A nanobody against a TRAF2-like protein from Paramuricea clavata

Our target was a TNF receptor-associated factor 2-like protein from Paramuricea clavata, possibly just one domain of it: MCAKLYMNGDGFGKGSHLSLFFVVMKGDYDALQTWPLQKKITMMLLDQGNGDHMIDAFNSDPQSSSFQRPKSDMNIASGSPLFMPLGSLNNRQYIKDDVMFIKIIVD

Our starting binder was this nanobody: QVQLQESGGGLVQAGGSLRLSCAASGSISSIYASTWYRQAPGKQREWVATMYNSGKTFYASSVEGRFTLSRDNAKNTVYLQMNSLKPEDTAVYYCNLANRPVEYWGQGTQVTVSS

Here is the predicted structure of the unmutated complex.
């Protein structure tokens, strides 16, 4: 798996929001997995100060091609075009010393 | 299919208040983000405020402290309370509700703030 982060947004979020997507990638053990994926995906932008993290969670959609067994290196990305407003990145310590942390949990 | 209807715009003097409403035609329990944008004549659309389903709210620096988002889940309606209005707040205001993978837009409501 991997994450795609668009610092100036993508799709509906372009120019106004940071966009964050989860991507299922082709792997050597795909034949041993259960498809479509039935997982909860949690995406976090960490607040490096007071722990007021930006969190978005969703269940995989079994009817979406994003969660089927990959036929190419990467499936179509899924996630949140409107994950975090750009105009508010400074409201917490999401960026500290030019560093941000993204955490992805797949249950 | 969800449709959005904005209301509450109008003409107001500087320093005045308006409350914009964004009413959805159906249940939108999967909405992860509710956003207001505005567009003044001859300018690009600008982000105003976003509320997430967690309850977190964020505001553009130009409106922070003056504008407040709220939601009435029973009415499937999102509100933007606009206080201490300034002439530079004059714009068409658009409501956007997003779920995965779709978003819904209203047609906009005009806000005019006279000096």
């Amino acid at each position: 798996m991997c994450a795609k982060l668009y610092m100036n947004g993508d799709g509906f979020g372009k120019g106004s929001h940071l966009s964050l997507f989860f991507v299922v990638m082709k792997g050597d053990y795909d034949a041993l997995q259960t498809w479509p994926l039935q997982k909860k995906i949690t995406m976090m932008l960490l607040d490096q100060g007071n722990g007021d993290h930006m969190i978005d969670a969703f269940n995989s959609d079994p009817q979406s091609s994003s969660f089927q067994r990959p036929k190419s290196d990467m499936n179509i990305a899924s996630g949140s075009p409107l994950f975090m407003p750009l105009g508010s990145l400074n409201n917490r310590q999401y960026i500290k010393d030019d560093v941000m942390f993204i955490k992805i949990i797949v249950d | 299919q969800v449709q959005l209807q904005e209301s509450g715009g109008g003409l107001v003097q500087a320093g005045g208040s308006l409350r914009l409403s964004c009413a959805a035609s159906g249940s939108i329990s999967s909405i992860y983000a509710s956003t207001w944008y505005r567009q003044a004549p001859g300018k690009q659309r600008e982000w105003v405020a976003t509320m997430y389903n967690s309850g977190k709210t964020f505001y553009a620096s130009s409106v922070e402290g003056r504008f407040t988002l709220s939601r009435d889940n029973a009415k499937n309606t999102v509100y933007l309370q606009m206080n201490s209005l300034k002439p530079e707040d004059t714009a068409v205001y658009y409501c956007n509700l997003a779920n995965r993978p779709v978003e819904y837009w209203g047609q906009g409501t005009q806000v005019t703030v006279s000096s």

I'll number residues sequentially along each chain, without an antibody numbering scheme. All the structures and outcomes came from prediction, and none from an assay.

The site combined strands, carrying the target's His17, Met54 to Phe58 and Phe83 to Pro85, with loops that included Phe12, Asp52, Gly79 to Leu82, and Ser88. The binder's CDR1 met Leu82, CDR2 lay across Met54 and Pro85, and CDR3 reached Asp56 and Phe12. A script chose the changes, and each design was compared with the best so far, which I'll call the baseline.

Given tyrosine 32 to isoleucine and asparagine 96 to isoleucine, the first design was expected to bind far less well than the starting nanobody. In CDR1, Tyr32 had rested against the target's Ser80 and Leu82 and hydrogen-bonded to the Leu82 backbone, while Asn96 in CDR3 only grazed Leu82. Isoleucine cannot make that side-chain bond, but the model found no reliable pose, and I couldn't separate the two changes.

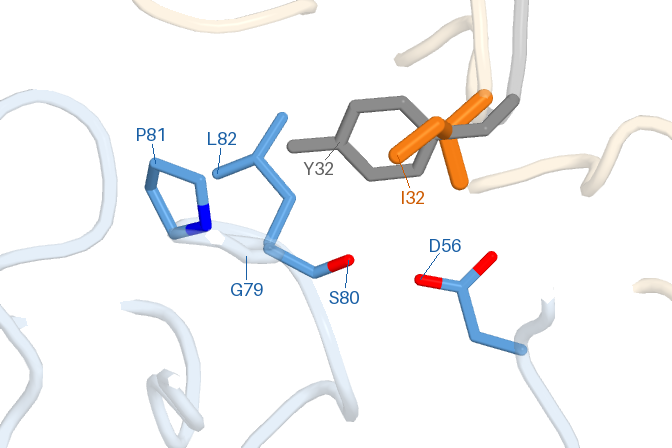
Tyrosine 32 to isoleucine, overlaid on the baseline pose near the target's Ser80 and Leu82, with the old side chain gray, the new one orange and target residues blue. Here and below, any dashes link polar atoms that lie close in one sampled model; the text counts only contacts that most of the models share.

According to the model, proline 101 to arginine left binding about the same. Either residue at this CDR3 position merely brushed the target's Phe12, so the new charge found no partner. Elsewhere, the binder's Tyr32 traded its hydrogen bond to the target's Leu82 for one to Ser80, and Thr50 lost its bond to the target's His17. The baseline stayed.

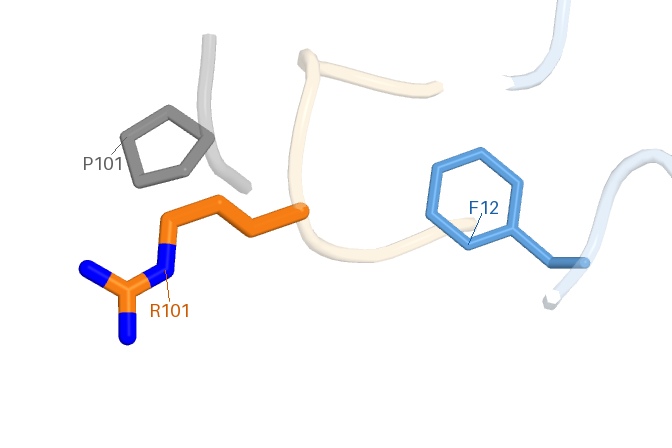
Proline 101 to arginine beside the target's Phe12.

There was reason to expect that tyrosine 32 to serine, tyrosine 52 to leucine and tyrosine 59 to phenylalanine together made binding far weaker. No dependable pose emerged. In CDR2, Tyr52 had packed against the target's Met54, Phe83 and Pro85 and hydrogen-bonded to the backbone from Leu82 to Met84. Leucine lacks both its ring and its hydroxyl. Tyr59 had bonded to the target's Ser88 through its own backbone, which phenylalanine retains, so I suspected the other two changes more.

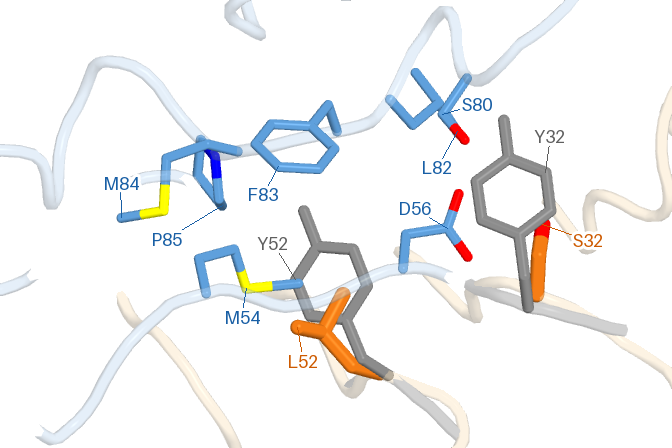
Tyrosine 52 to leucine and tyrosine 32 to serine, overlaid on the baseline pose near the target's Met54 and Leu82 to Pro85.

We evaluated tyrosine 32 to valine, lysine 56 to asparagine and asparagine 96 to tryptophan, which hurt predicted binding badly. The model could not place this binder with confidence. Lys56 in CDR2 had formed a salt bridge with the target's Asp52, which neutral asparagine cannot do. Shrinking position 32 or adding bulk at 96, both near the target's Leu82, might also have mattered.

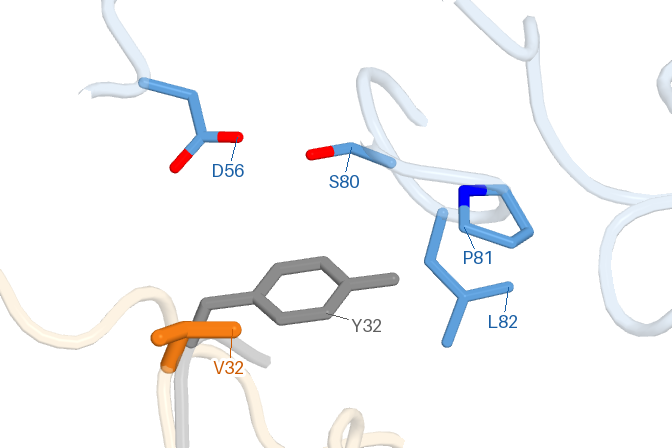
Tyrosine 32 to valine, overlaid on the baseline pose near the target's Asp56, Ser80 and Leu82.

Tyrosine 52 to leucine and lysine 56 to asparagine in CDR2, with glutamate 103 to valine in CDR3, were predicted to weaken binding greatly. Glu103 had lain against the target's Phe12. The pose became uncertain even with Tyr32 intact, plausibly because CDR2 gave up both its central ring and its salt bridge.

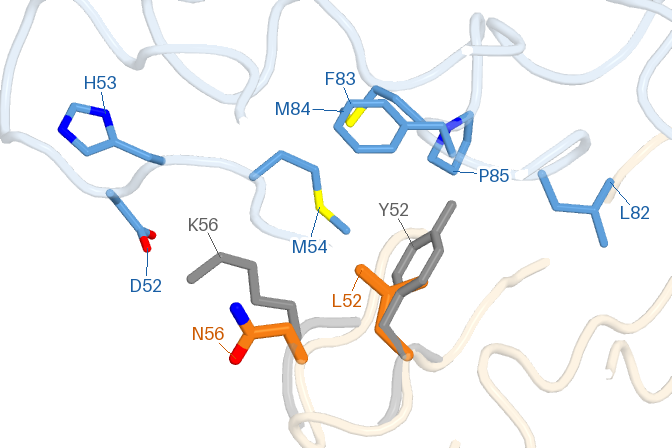
Tyrosine 52 to leucine and lysine 56 to asparagine, overlaid on the baseline pose near the target's Asp52, Met54 and Phe83.

Given tyrosine 32 to histidine, proline 101 to histidine and glutamate 103 to arginine, the next design was expected to roughly equal the baseline. His32 only skimmed the target's Asp56 and Leu82, and His101 only skimmed Phe12. Arg103, however, packed against the target's Phe12 and Leu82 and hydrogen-bonded to the Phe12 backbone. Gains in CDR3 may have offset losses in CDR1. We kept the starting baseline.

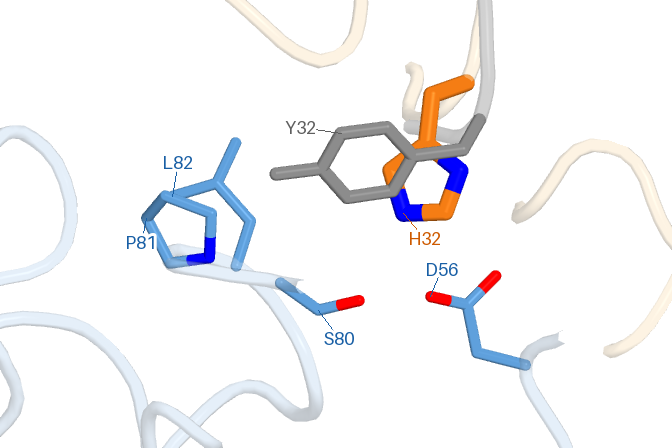
Tyrosine 32 to histidine near the target's Asp56, Ser80 and Leu82.

According to the model, tyrosine 32 to arginine with asparagine 53 to serine decreased binding sharply. No convincing pose remained. Asn53 in CDR2 had made no lasting contact, so the likelier cause was a flexible, charged chain replacing the ring against the target's Leu82.

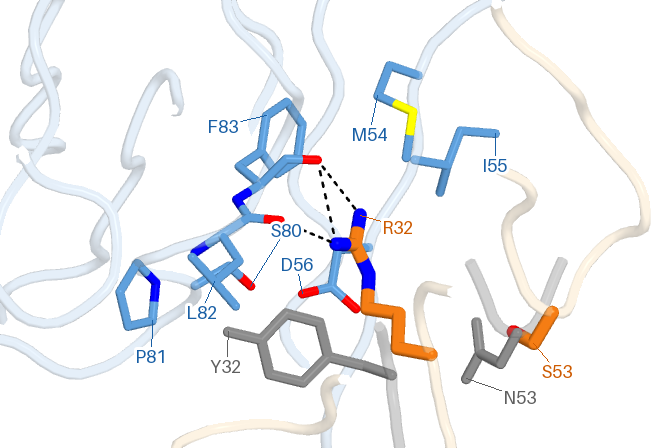
Tyrosine 32 to arginine and asparagine 53 to serine near the target's Met54, Asp56 and Leu82.

There was reason to expect that tyrosine 32 to leucine, lysine 56 to tyrosine and glutamate 103 to leucine made binding much weaker. The placement was again unreliable. Extra hydrophobic surface apparently did not make up for losing the ring at the target's Leu82 and the charge facing its Asp52.

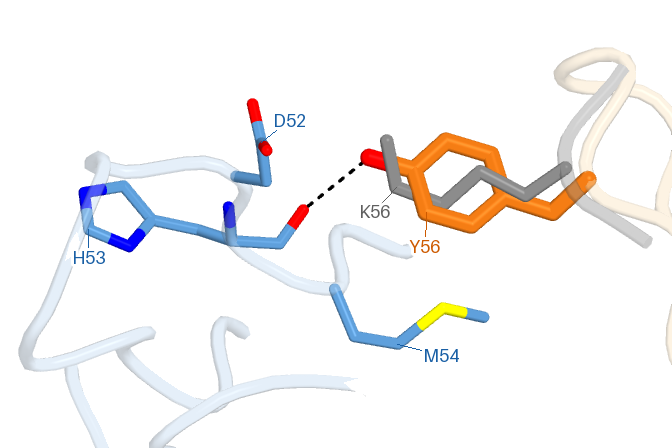
Lysine 56 to tyrosine near the target's Asp52, His53 and Met54.

We evaluated tyrosine 32 to histidine, phenylalanine 58 to tyrosine and asparagine 96 to tyrosine, which hurt predicted binding. In CDR2, Phe58 had nestled against the target's Met54, Met84, Pro85 and Ser88. This design had no trustworthy pose. Histidine 32 had been tolerated in other company, so the added hydroxyl at 58 or the bulk at 96 may have contributed.

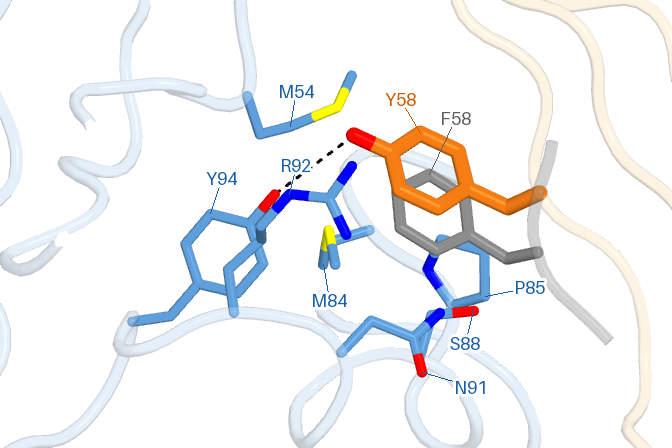
Phenylalanine 58 to tyrosine near the target's Met84, Pro85 and Ser88.

In the binder's CDR3, glutamate 103 to glycine was predicted to strengthen binding. Contact between this position and the target's Phe12 actually dwindled, while the framework's Tyr37 gained contact with the target's Ser16. Removing a charged side chain from beside a hydrophobic ring may have let the binder settle more comfortably. This became the baseline.

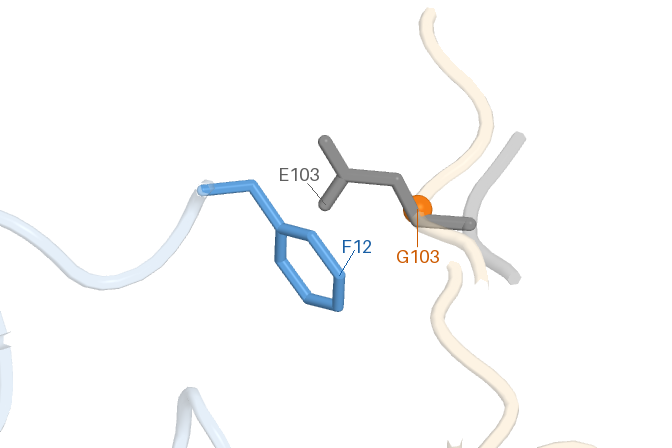
Glutamate 103 to glycine beside the target's Phe12.

Given serine 54 to asparagine and arginine 100 to histidine, the next design was expected to surpass that baseline. In CDR2, Ser54 had made no stable contact, whereas Asn54 hydrogen-bonded to the backbone of the target's Ile55. In CDR3, Arg100 had formed a salt bridge with the target's Asp56, bonded to Ser80 and leaned on the target's Phe58. His100 gave up the salt bridge but hydrogen-bonded to Asp56 and Ser80 and packed against all three, perhaps a snugger fit. Either change could have supplied the gain, and both were carried forward.

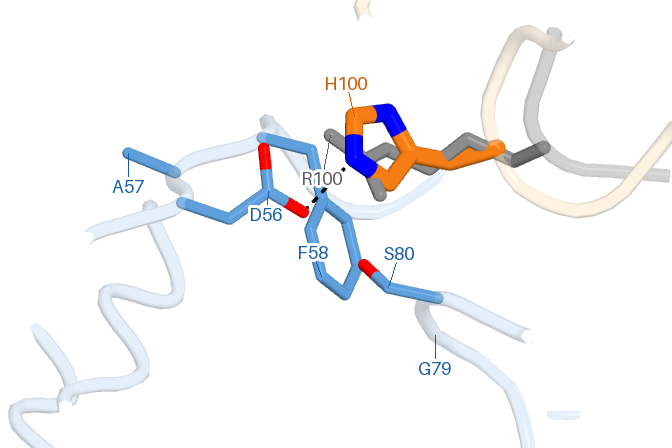
Arginine 100 to histidine among the target's Asp56, Phe58 and Ser80.

According to the model, serine 29 to alanine, threonine 57 to isoleucine and valine 102 to threonine increased binding. Positions 29 in CDR1 and 57 in CDR2 had no persistent target contact before or after, and 102 in CDR3 still just brushed the target's Phe12. The contacts didn't explain this result. All three changes joined the baseline.

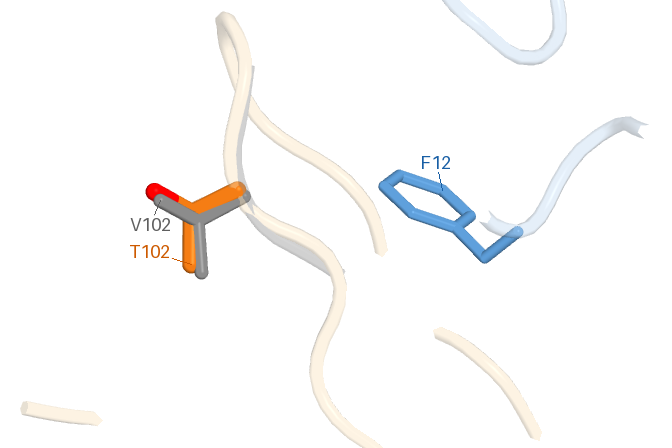
Valine 102 to threonine beside the target's Phe12.

There was reason to expect that tyrosine 32 to glutamate, threonine 35 to glutamine and tyrosine 52 to leucine made binding far weaker. The model gave no secure pose. Both tyrosines had been bonding to the target's Leu82 backbone, and Tyr32 had also packed against its Asp56, which might repel a glutamate. Thr35 in CDR1 had made only glancing contact with the target's His17 and Leu82.

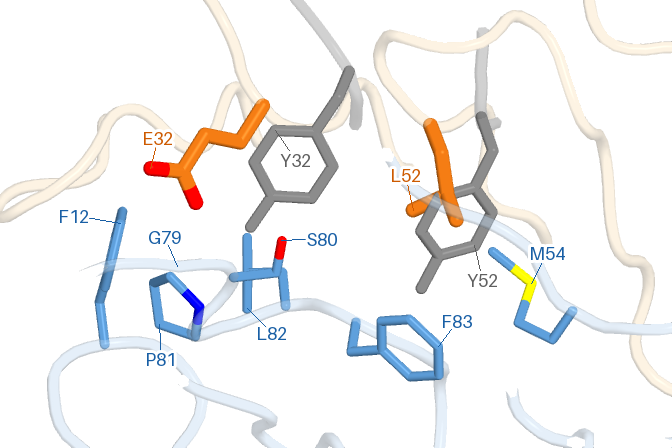
Tyrosine 52 to leucine and tyrosine 32 to glutamate near the target's Met54, Ser80, Leu82 and Phe83.

We evaluated threonine 35 to tyrosine, lysine 56 to leucine and glycine 103 to isoleucine, which hurt predicted binding severely. Lys56 had been pairing with the target's Asp52 and bonding to the His53 backbone, and a leucine side chain can do neither. Larger residues at 35 and 103 might also have crowded the interface, though without a credible pose that remained a guess.

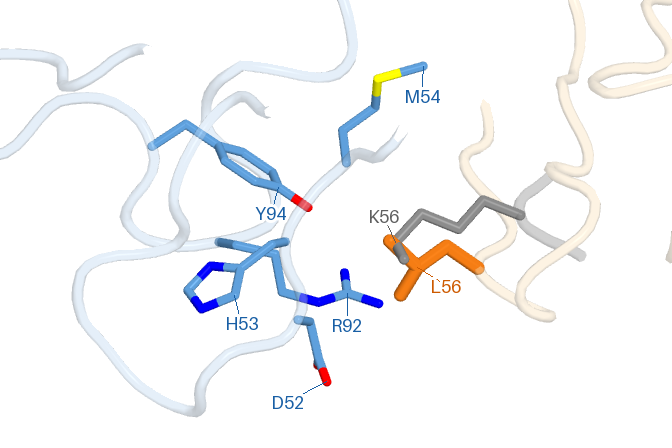
Lysine 56 to leucine near the target's Asp52, His53 and Met54.

Phenylalanine 58 to tyrosine in CDR2, with alanine 98 to leucine in CDR3, was predicted to weaken binding greatly. The binder's Phe58 had sat against the target's Met84, Pro85, Ser88 and Asn91, and Ala98 against its Phe12. The pose was uncertain, perhaps because one of these spots had no room for a larger side chain.

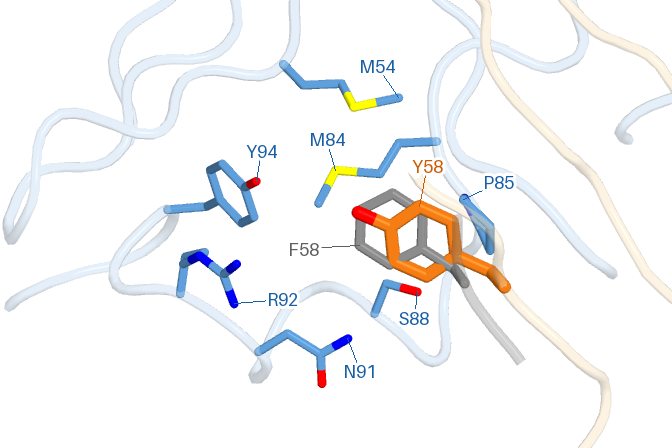
Phenylalanine 58 to tyrosine near the target's Met84, Pro85, Ser88 and Asn91.

Given phenylalanine 58 to methionine, proline 101 to leucine and glycine 103 to glutamine, the design was expected to fall far short of the baseline. Here the model did give a pose. Met58 kept the target's Met84, Pro85 and Ser88 but lost Asn91. Leu101 still grazed the target's Phe12 but no longer Gly79 or Pro81, and His100 lost its bond to the target's Ser80. Gln103 packed against Phe12, evidently without compensating. Losing the flat ring and the rigid proline may have loosened both loops.

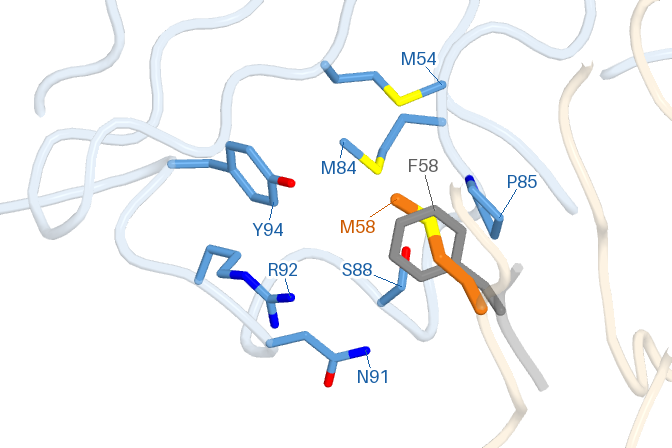
Phenylalanine 58 to methionine near the target's Met84, Pro85, Ser88 and Asn91.

The best design overall was therefore the twelfth, carrying Ala29, Asn54, Ile57, His100, Thr102 and Gly103. It had a confidently modelled interface and was predicted to bind far better than the start. Here is its sequence: QVQLQESGGGLVQAGGSLRLSCAASGSIASIYASTWYRQAPGKQREWVATMYNNGKIFYASSVEGRFTLSRDNAKNTVYLQMNSLKPEDTAVYYCNLANHPTGYWGQGTQVTVSS

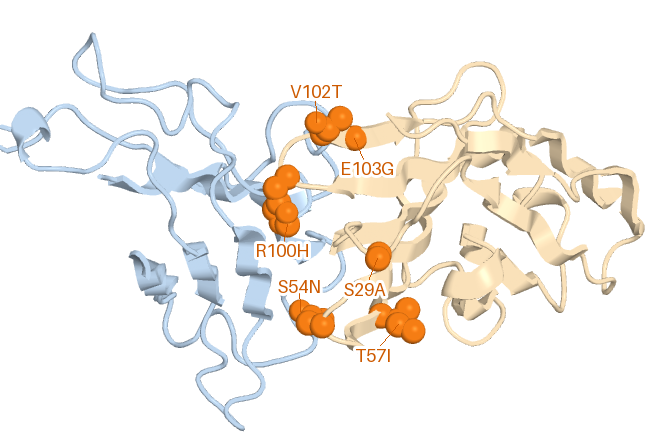
The final complex, with the target pale blue, the binder pale orange and the side chains that differ from the start as orange spheres.

So what did this target want? The predictions favored tyrosines at binder positions 32 and 52, covering the target's Leu82 region and bonding to its backbone. They favored lysine at 56 opposite the target's Asp52, and phenylalanine at 58 against its Met84 and Pro85. The framework's Trp47, Tyr37 and Trp105 extended the interface over the target's Pro85, Ser16 and Phe12. Predicted gains came with glycine at 103, and with the pairing of asparagine at 54, bonding to the target's Ile55 backbone, and histidine at 100, between its Asp56 and Ser80.

The predictions argued against non-aromatic residues at 32 or 52, losing the charge at 56, replacing the binder's Phe58, and adding bulk at 35, 96 or 98. Those changes always came in combinations, so each warning is an inference, and whether any of these designs really binds remains unknown.